# Shaping a helical minibinder against a VapC toxin

The surface this binder covers mixes exposed hydrophobic side chains with an acidic patch and accessible backbone groups. It belongs to a VapC family toxin from a type II toxin-antitoxin system of *Rhodothermus marinus*.

Target sequence: MPERYLLDTHVLLWVLFDPERIPERVRERLIDPHFEVYFSAASVWEIAIKAQIGRLKLTLDLNAIVEAAKHSGFEPLAIHTEHAAKIVDLPLHHRDPFDRILVAQAIVEKARLLTADSALIKCQNVELI

Starting binder: SKEERIKELKKELDKLLKENSKWTRKVQSQENPSKKDKEARAKVALAYADTYRELRELIAELQ

Co-folded model of the target and the binder:
């Protein structure tokens, strides 16, 4: 059965536009067709907000980022009500709503959330790159 | 052969991986990157994505 990865927002941007920041072992796993790779609408939303408020320098149109992800073979993942509801089961250790919805989606979709943020490692369904 | 094509694509992907990261860092370091530089960065990122997908698909055909 294929295994599923959900990319967190930073990992998404790195695999597309700064792949040297992704460890070689992770890049080799992501090229392996056994793994299905998803990116969330929540990450697109986070990028949009951070670009708008000046917290992220966006040198490509956001629609071009989404198309690059699809072009690479990554599957877009919508936010459903069960994803939002799952947040209530998460520990209160994290206050970032984007991280919380990504972890919730990973749990509901039986995927592993790939992240560089070691603060998330205690959450269910999280894999540190 | 498919094996020869995979080897060729891996070489190309490694080259494009380095160029992709280099262009991103170059553009990100500029306060007001030029249209020409933004277009060059976008072209390399697309070439990387194309090569990535082609390699992944060809590996899938061998499994």
């Amino acid at each position: 059965m294929p295994e599923r990865y959900l990319l967190d927002t930073h990992v998404l941007l790195w695999v597309l536009f700064d792949p040297e920041r992704i460890p070689e072992r992770v890049r080799e796993r992501l090229i392996d067709p056994h793994f299905e790779v998803y990116f969330s609408a929540a990450s697109v939303w986070e990028i949009a907000i951070k670009a708008q408020i000046g917290r992220l320098k966006l040198t490509l149109d956001l629609n071009a980022i989404v198309e690059a992800a699809k072009h690479s073979g990554f599957e877009p993942l919508a936010i459903h009500t069960e994803h939002a509801a799952k947040i209530v089961d998460l520990p209160l250790h994290h206050r970032d709503p984007f991280d919380r919805i990504l972890v919730a989606q990973a749990i509901v979709e039986k995927a592993r959330l790939l992240t560089a943020d070691s603060a998330l490692i205690k959450c269910q369904n999280v894999e540190l790159i | 052969s498919k094996e020869e094509r995979i080897k060729e694509l891996k070489k190309e992907l490694d080259k494009l991986l380095k160029e992709n990261s280099k262009w991103t860092r170059k553009v990100q370091s500029q306060e007001n990157p030029s249209k020409k530089d933004k277009e060059a960065r976008a072209k390399v990122a697309l070439a990387y994505a194309d090569t990535y997908r082609e390699l992944r698909e060809l590996i899938a055909e061998l499994q």

The binder's first helix lies along target F17 to E20, and its end and the following loop reach target K57 and T59. The second helix runs from target L60, past H71, to I31 and P33. All structures and outcomes here come from computation, so they are plausible predictions that no experiment has checked. Each variant carries one binder mutation and is compared with the current lead, initially the starting design.

## The patch around target P19 and E20

The K18E variant is a poorer predicted binder than the starting design. Binder K18 only grazes target E20, but glutamate puts a negative charge beside that acidic residue. Repulsion probably outweighs the packing that appears elsewhere, against target T59.

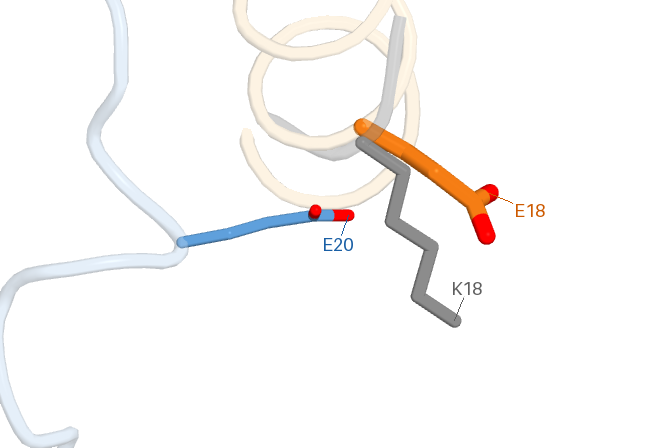
Binder K18E beside target E20, with the old side chain in gray, the new one in orange and the target in blue. Dashes in these pictures mark polar contacts in a single prediction; the discussion ignores those that don't recur across predictions.

Y48W is predicted to be damaging. Binder Y48 rests on target P19, and tryptophan keeps that contact while adding a hydrogen bond to the backbone of target V15. Other contacts shift, and binder Q28 loses its backbone hydrogen bond to target K57. The larger ring may change how the binder sits.

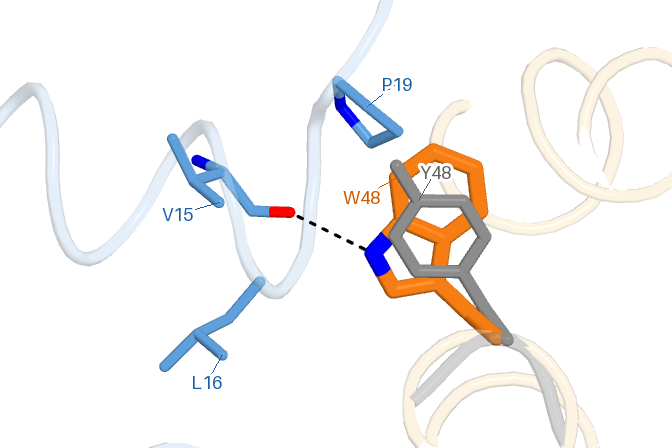
Binder Y48W with target V15, L16 and P19.

Y48M gives a much poorer predicted binder. Methionine touches target L16 as well as P19, but binder L17, N20 and S21 each lose some packing on the target. A flexible chain may support this region less well than a flat aromatic ring, which stacks readily against proline.

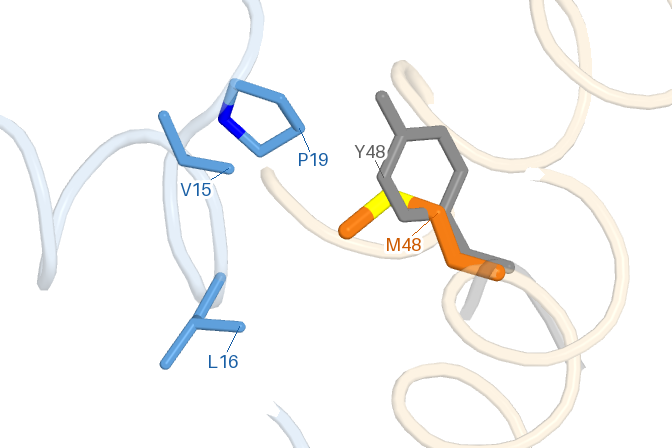
Binder Y48M near target V15, L16 and P19.

## The second helix along target I31, P19 and H71

R56E is predicted to be severely damaging. Binder R56 lies against target I31 and P33 and hydrogen-bonds to the backbone of target F35. With glutamate, the binder has no reliable modelled placement. The shorter, acidic side chain cannot donate a hydrogen bond to a backbone carbonyl, which may explain the result.

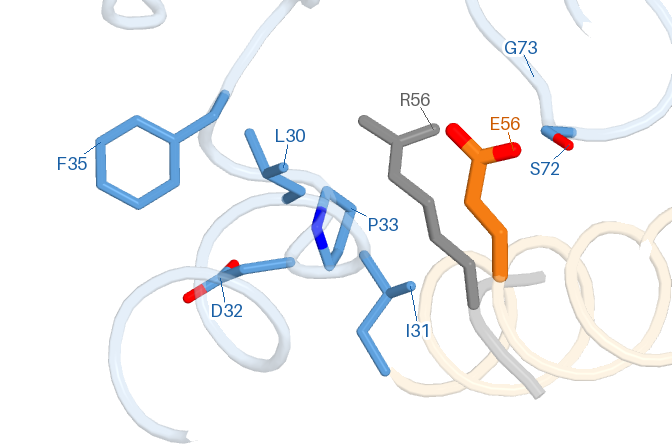
Binder R56E with target residues including I31, P33 and F35.

With R53Q, the design is a poorer predicted binder. The arginine packs against target H71 and hydrogen-bonds to the backbone of target K70 and H71, whereas glutamine only rests on target S72. Arginine's reach and positive charge probably suit the carbonyls exposed at the end of this target helix.

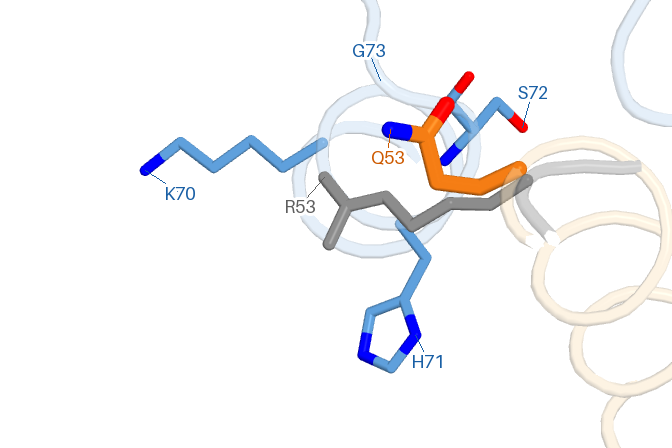
Binder R53Q beside target K70, H71, S72 and G73.

The prediction for L55D is heavily damaging. Binder L55 covers target I31, and with aspartate the model cannot settle on a convincing complex. A charge pressed against a hydrocarbon side chain would give up water without gaining a partner, a likely source of the penalty.

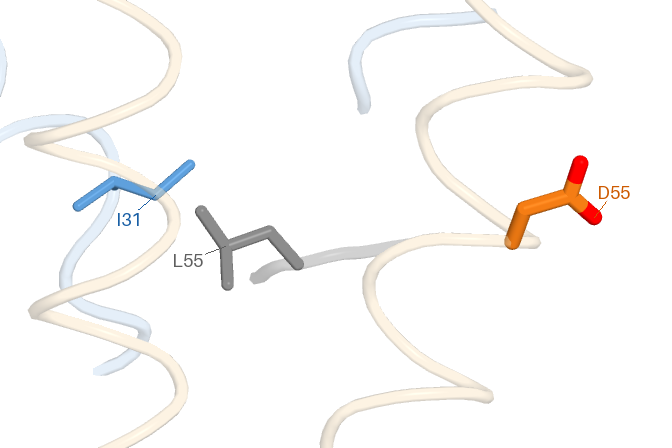
Binder L55D near target I31, with the variant overlaid on the earlier design's pose.

Y48R makes a far poorer predicted binder. Arginine still touches target P19, and some contacts form elsewhere, but binder N20 loses its hydrogen bond to the backbone of target L16, and binder S21 trades its hold on target D18 for a hydrogen bond to the E20 side chain. As with methionine, removing the ring seems to unsettle the first helix's contacts.

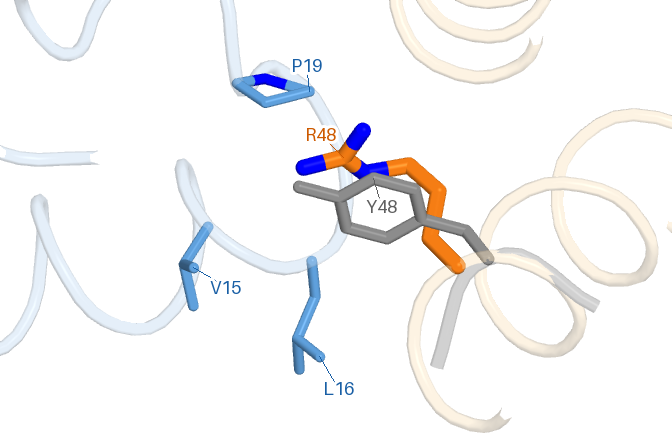
Binder Y48R with target V15, L16 and P19.

L55F is predicted to be damaging, though less so than aspartate. Phenylalanine meets target I31 just as leucine does. Farther away, binder Q28 and R41 gain packing on target T59, while Q28 loses its backbone hydrogen bond to target K57. Hydrophobicity alone seems insufficient here, although the contacts leave the preference for leucine unexplained.

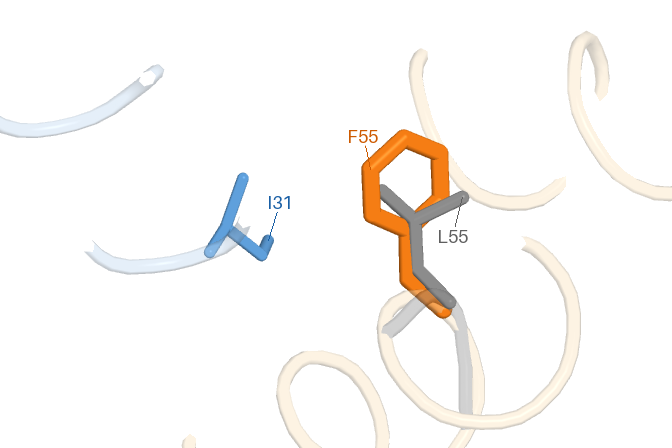
Binder L55F against target I31.

Y52F is predicted to be advantageous and becomes the current lead. The tyrosine hydrogen-bonds to the backbone of target L30 and sits among target I31, S72 and F74. Phenylalanine gives up the hydrogen bond, keeps the packing and adds packing on L30. In this largely hydrophobic site, the hydroxyl's bond may not repay the cost of burying it.

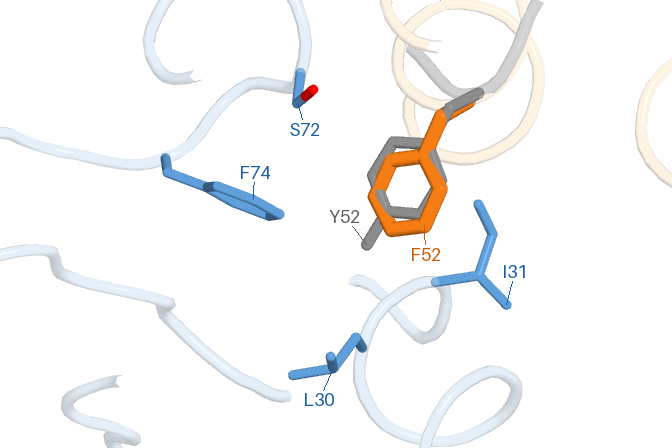
Binder Y52F among target L30, I31, S72 and F74.

Added to this lead, A49V is predicted to be tolerated, with no clear gain. Valine keeps alanine's contacts with target H71 and S72 and also reaches target A68. However, binder R53 loses packing on S72, and binder R56 loses a hydrogen bond to the backbone of target L30. These changes may cancel out, and the lead retains alanine.

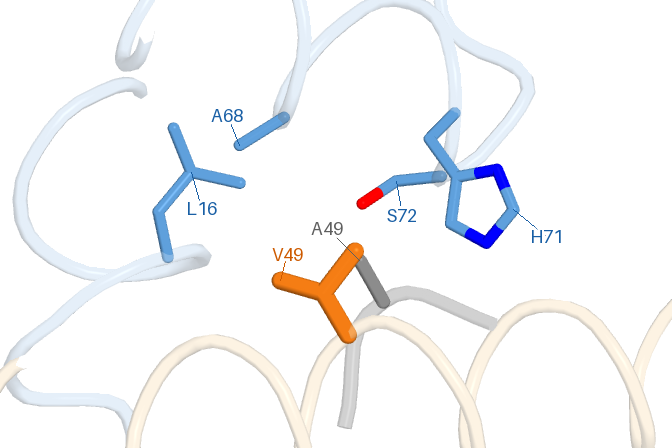
Binder A49V near target L16, A68, H71 and S72.

## The target-facing side of the first helix

The R25V variant is a much poorer predicted binder than the current lead. Binder R25 forms salt bridges with target D18 and E20, while valine makes no lasting contact. Binder S21 and T24 also lose contacts along target F17, D18 and E20, suggesting that the charge pairing holds this stretch of helix in place.

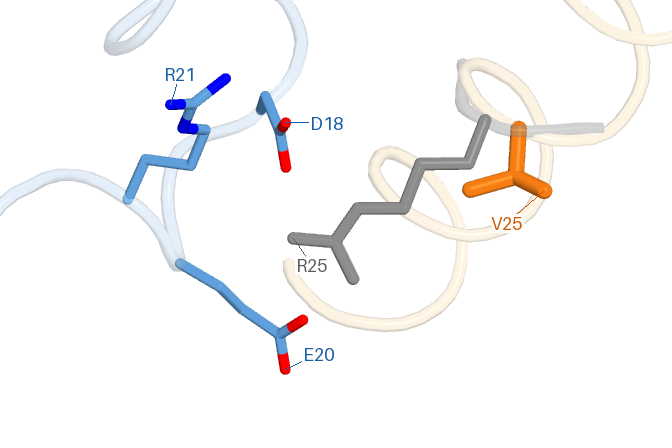
Binder R25V with target D18, E20 and R21.

D14K leaves predicted binding essentially unchanged and is not carried forward. Neither aspartate nor lysine touches the target consistently. Position 14 is probably too far from the acidic patch for a charge reversal to matter.

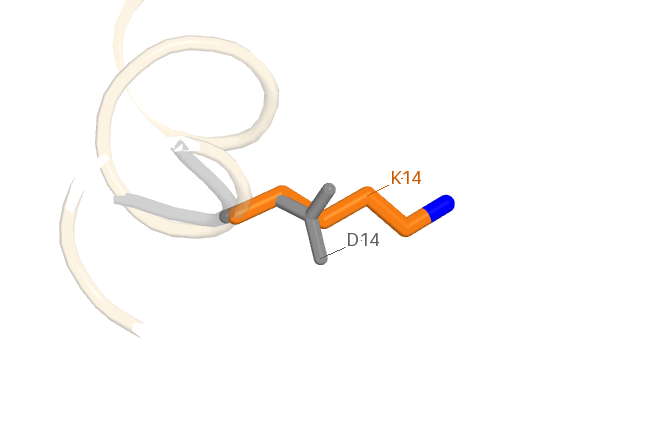
Binder D14K, with no target residue close enough to be drawn.

L17V is predicted to be tolerated. Valine meets the same target residues as leucine: P19, E20 and R27. The shorter hydrophobic side chain appears sufficient, but it offers no advantage, so leucine stays.

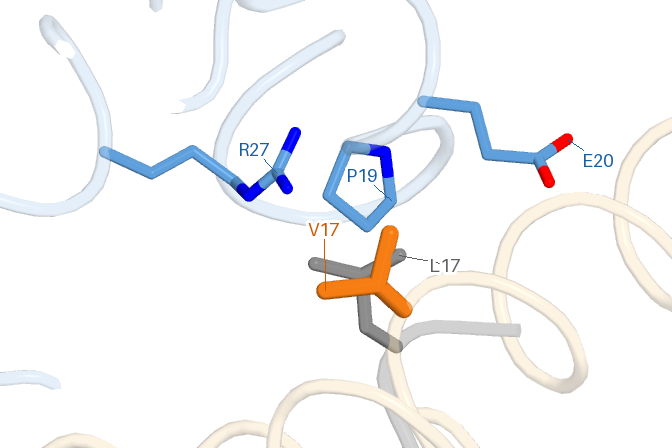
Binder L17V against target P19, E20 and R27.

## Around target L60, F17, P19 and K57

A42I yields a better predicted binder and joins Y52F in the current lead. Alanine scarcely reaches target L60, whereas isoleucine packs against it, and binder L46 gains contact with target A68. The larger side chain probably fills spare room next to a hydrophobic partner.

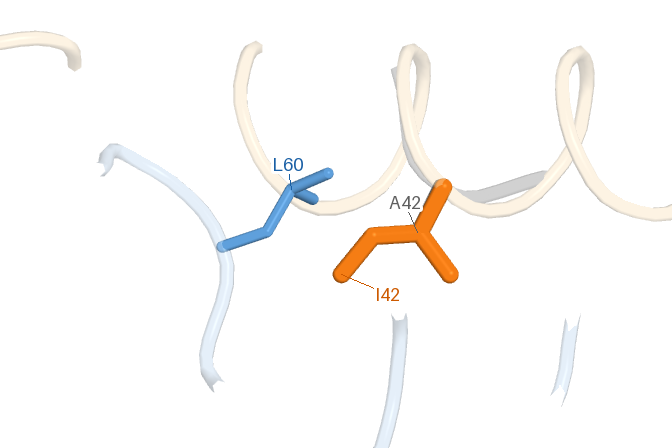
Binder A42I beside target L60.

Against that lead, A45F is predicted to be damaging. Binder A45 sits on target F17, and phenylalanine also reaches target L16, L60 and A68. Although further contacts appear elsewhere, binder V27, R41 and L46 lose their packing on target T59, L60 and A68, respectively. The ring may wedge into an already snug space and displace its neighbours.

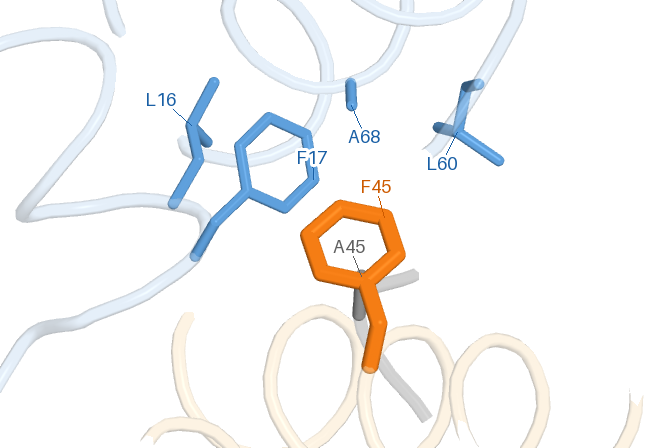
Binder A45F among target L16, F17, L60 and A68.

Y48I is predicted to be strongly damaging. Where tyrosine lies on target P19, isoleucine leaves the binder without a dependable modelled position. Its short, branched shape presumably cannot replace the ring. Every non-aromatic replacement tried here fares far worse than tyrosine, while tryptophan incurs a smaller predicted loss.

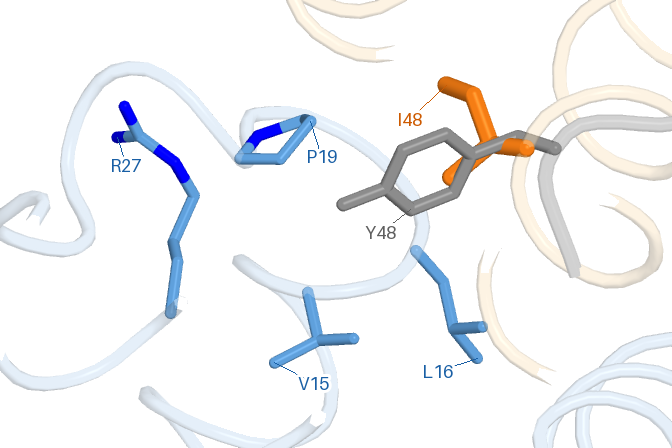
Binder Y48I near target V15, L16, P19 and R27.

E31L is predicted to be neutral, and the lead keeps glutamate. At this loop position, either side chain only brushes target K57, probably too lightly for its charge or hydrophobicity to matter.

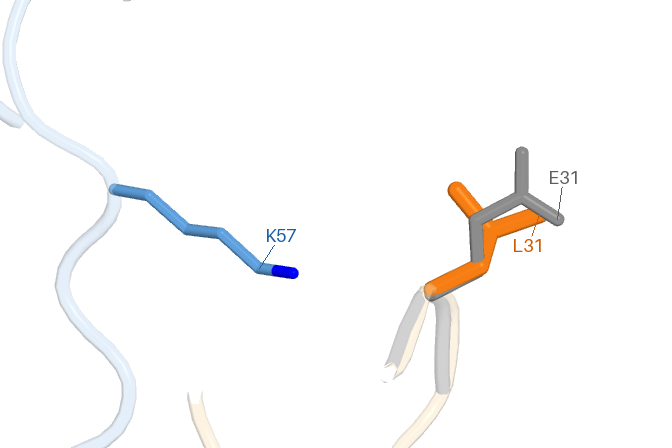
Binder E31L near target K57.

## What this target wants from a binder

The best design overall carries Y52F and A42I. It is a better predicted binder than the starting design, and its interface is modelled with confidence.

Final binder: SKEERIKELKKELDKLLKENSKWTRKVQSQENPSKKDKEARIKVALAYADTFRELRELIAELQ

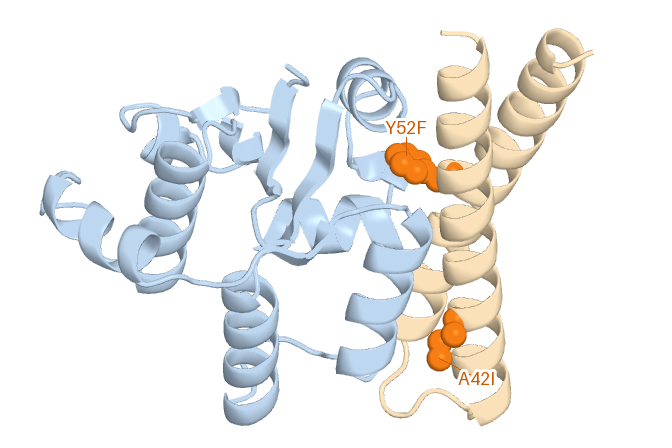
The whole final complex, with the target in pale blue, the binder in pale orange and the side chains that differ from the start as orange spheres.

The predictions favor hydrophobic side chains matched to the space available: binder F52 among target L30, I31 and F74, binder I42 on target L60, binder L55 on target I31, and a small residue such as binder A45 on target F17. Over target P19 they favor an aromatic ring at binder position 48, with tyrosine the best of those tried.

They also favor long, positively charged side chains with defined partners. Binder R25 pairs with target D18 and E20, binder R53 reaches the target backbone at K70, and binder R56 reaches it at L30 and F35. Binder positions 14, 17, 31 and 49 accept the substitutions tried with little predicted effect.

The changes to avoid, according to these predictions, are acidic residues at binder positions 18, 55 and 56, loss of the arginines or of the ring at 48, and extra bulk at 45, 48 or 55. An added contact is no guarantee of a better predicted binder, especially when it displaces existing ones.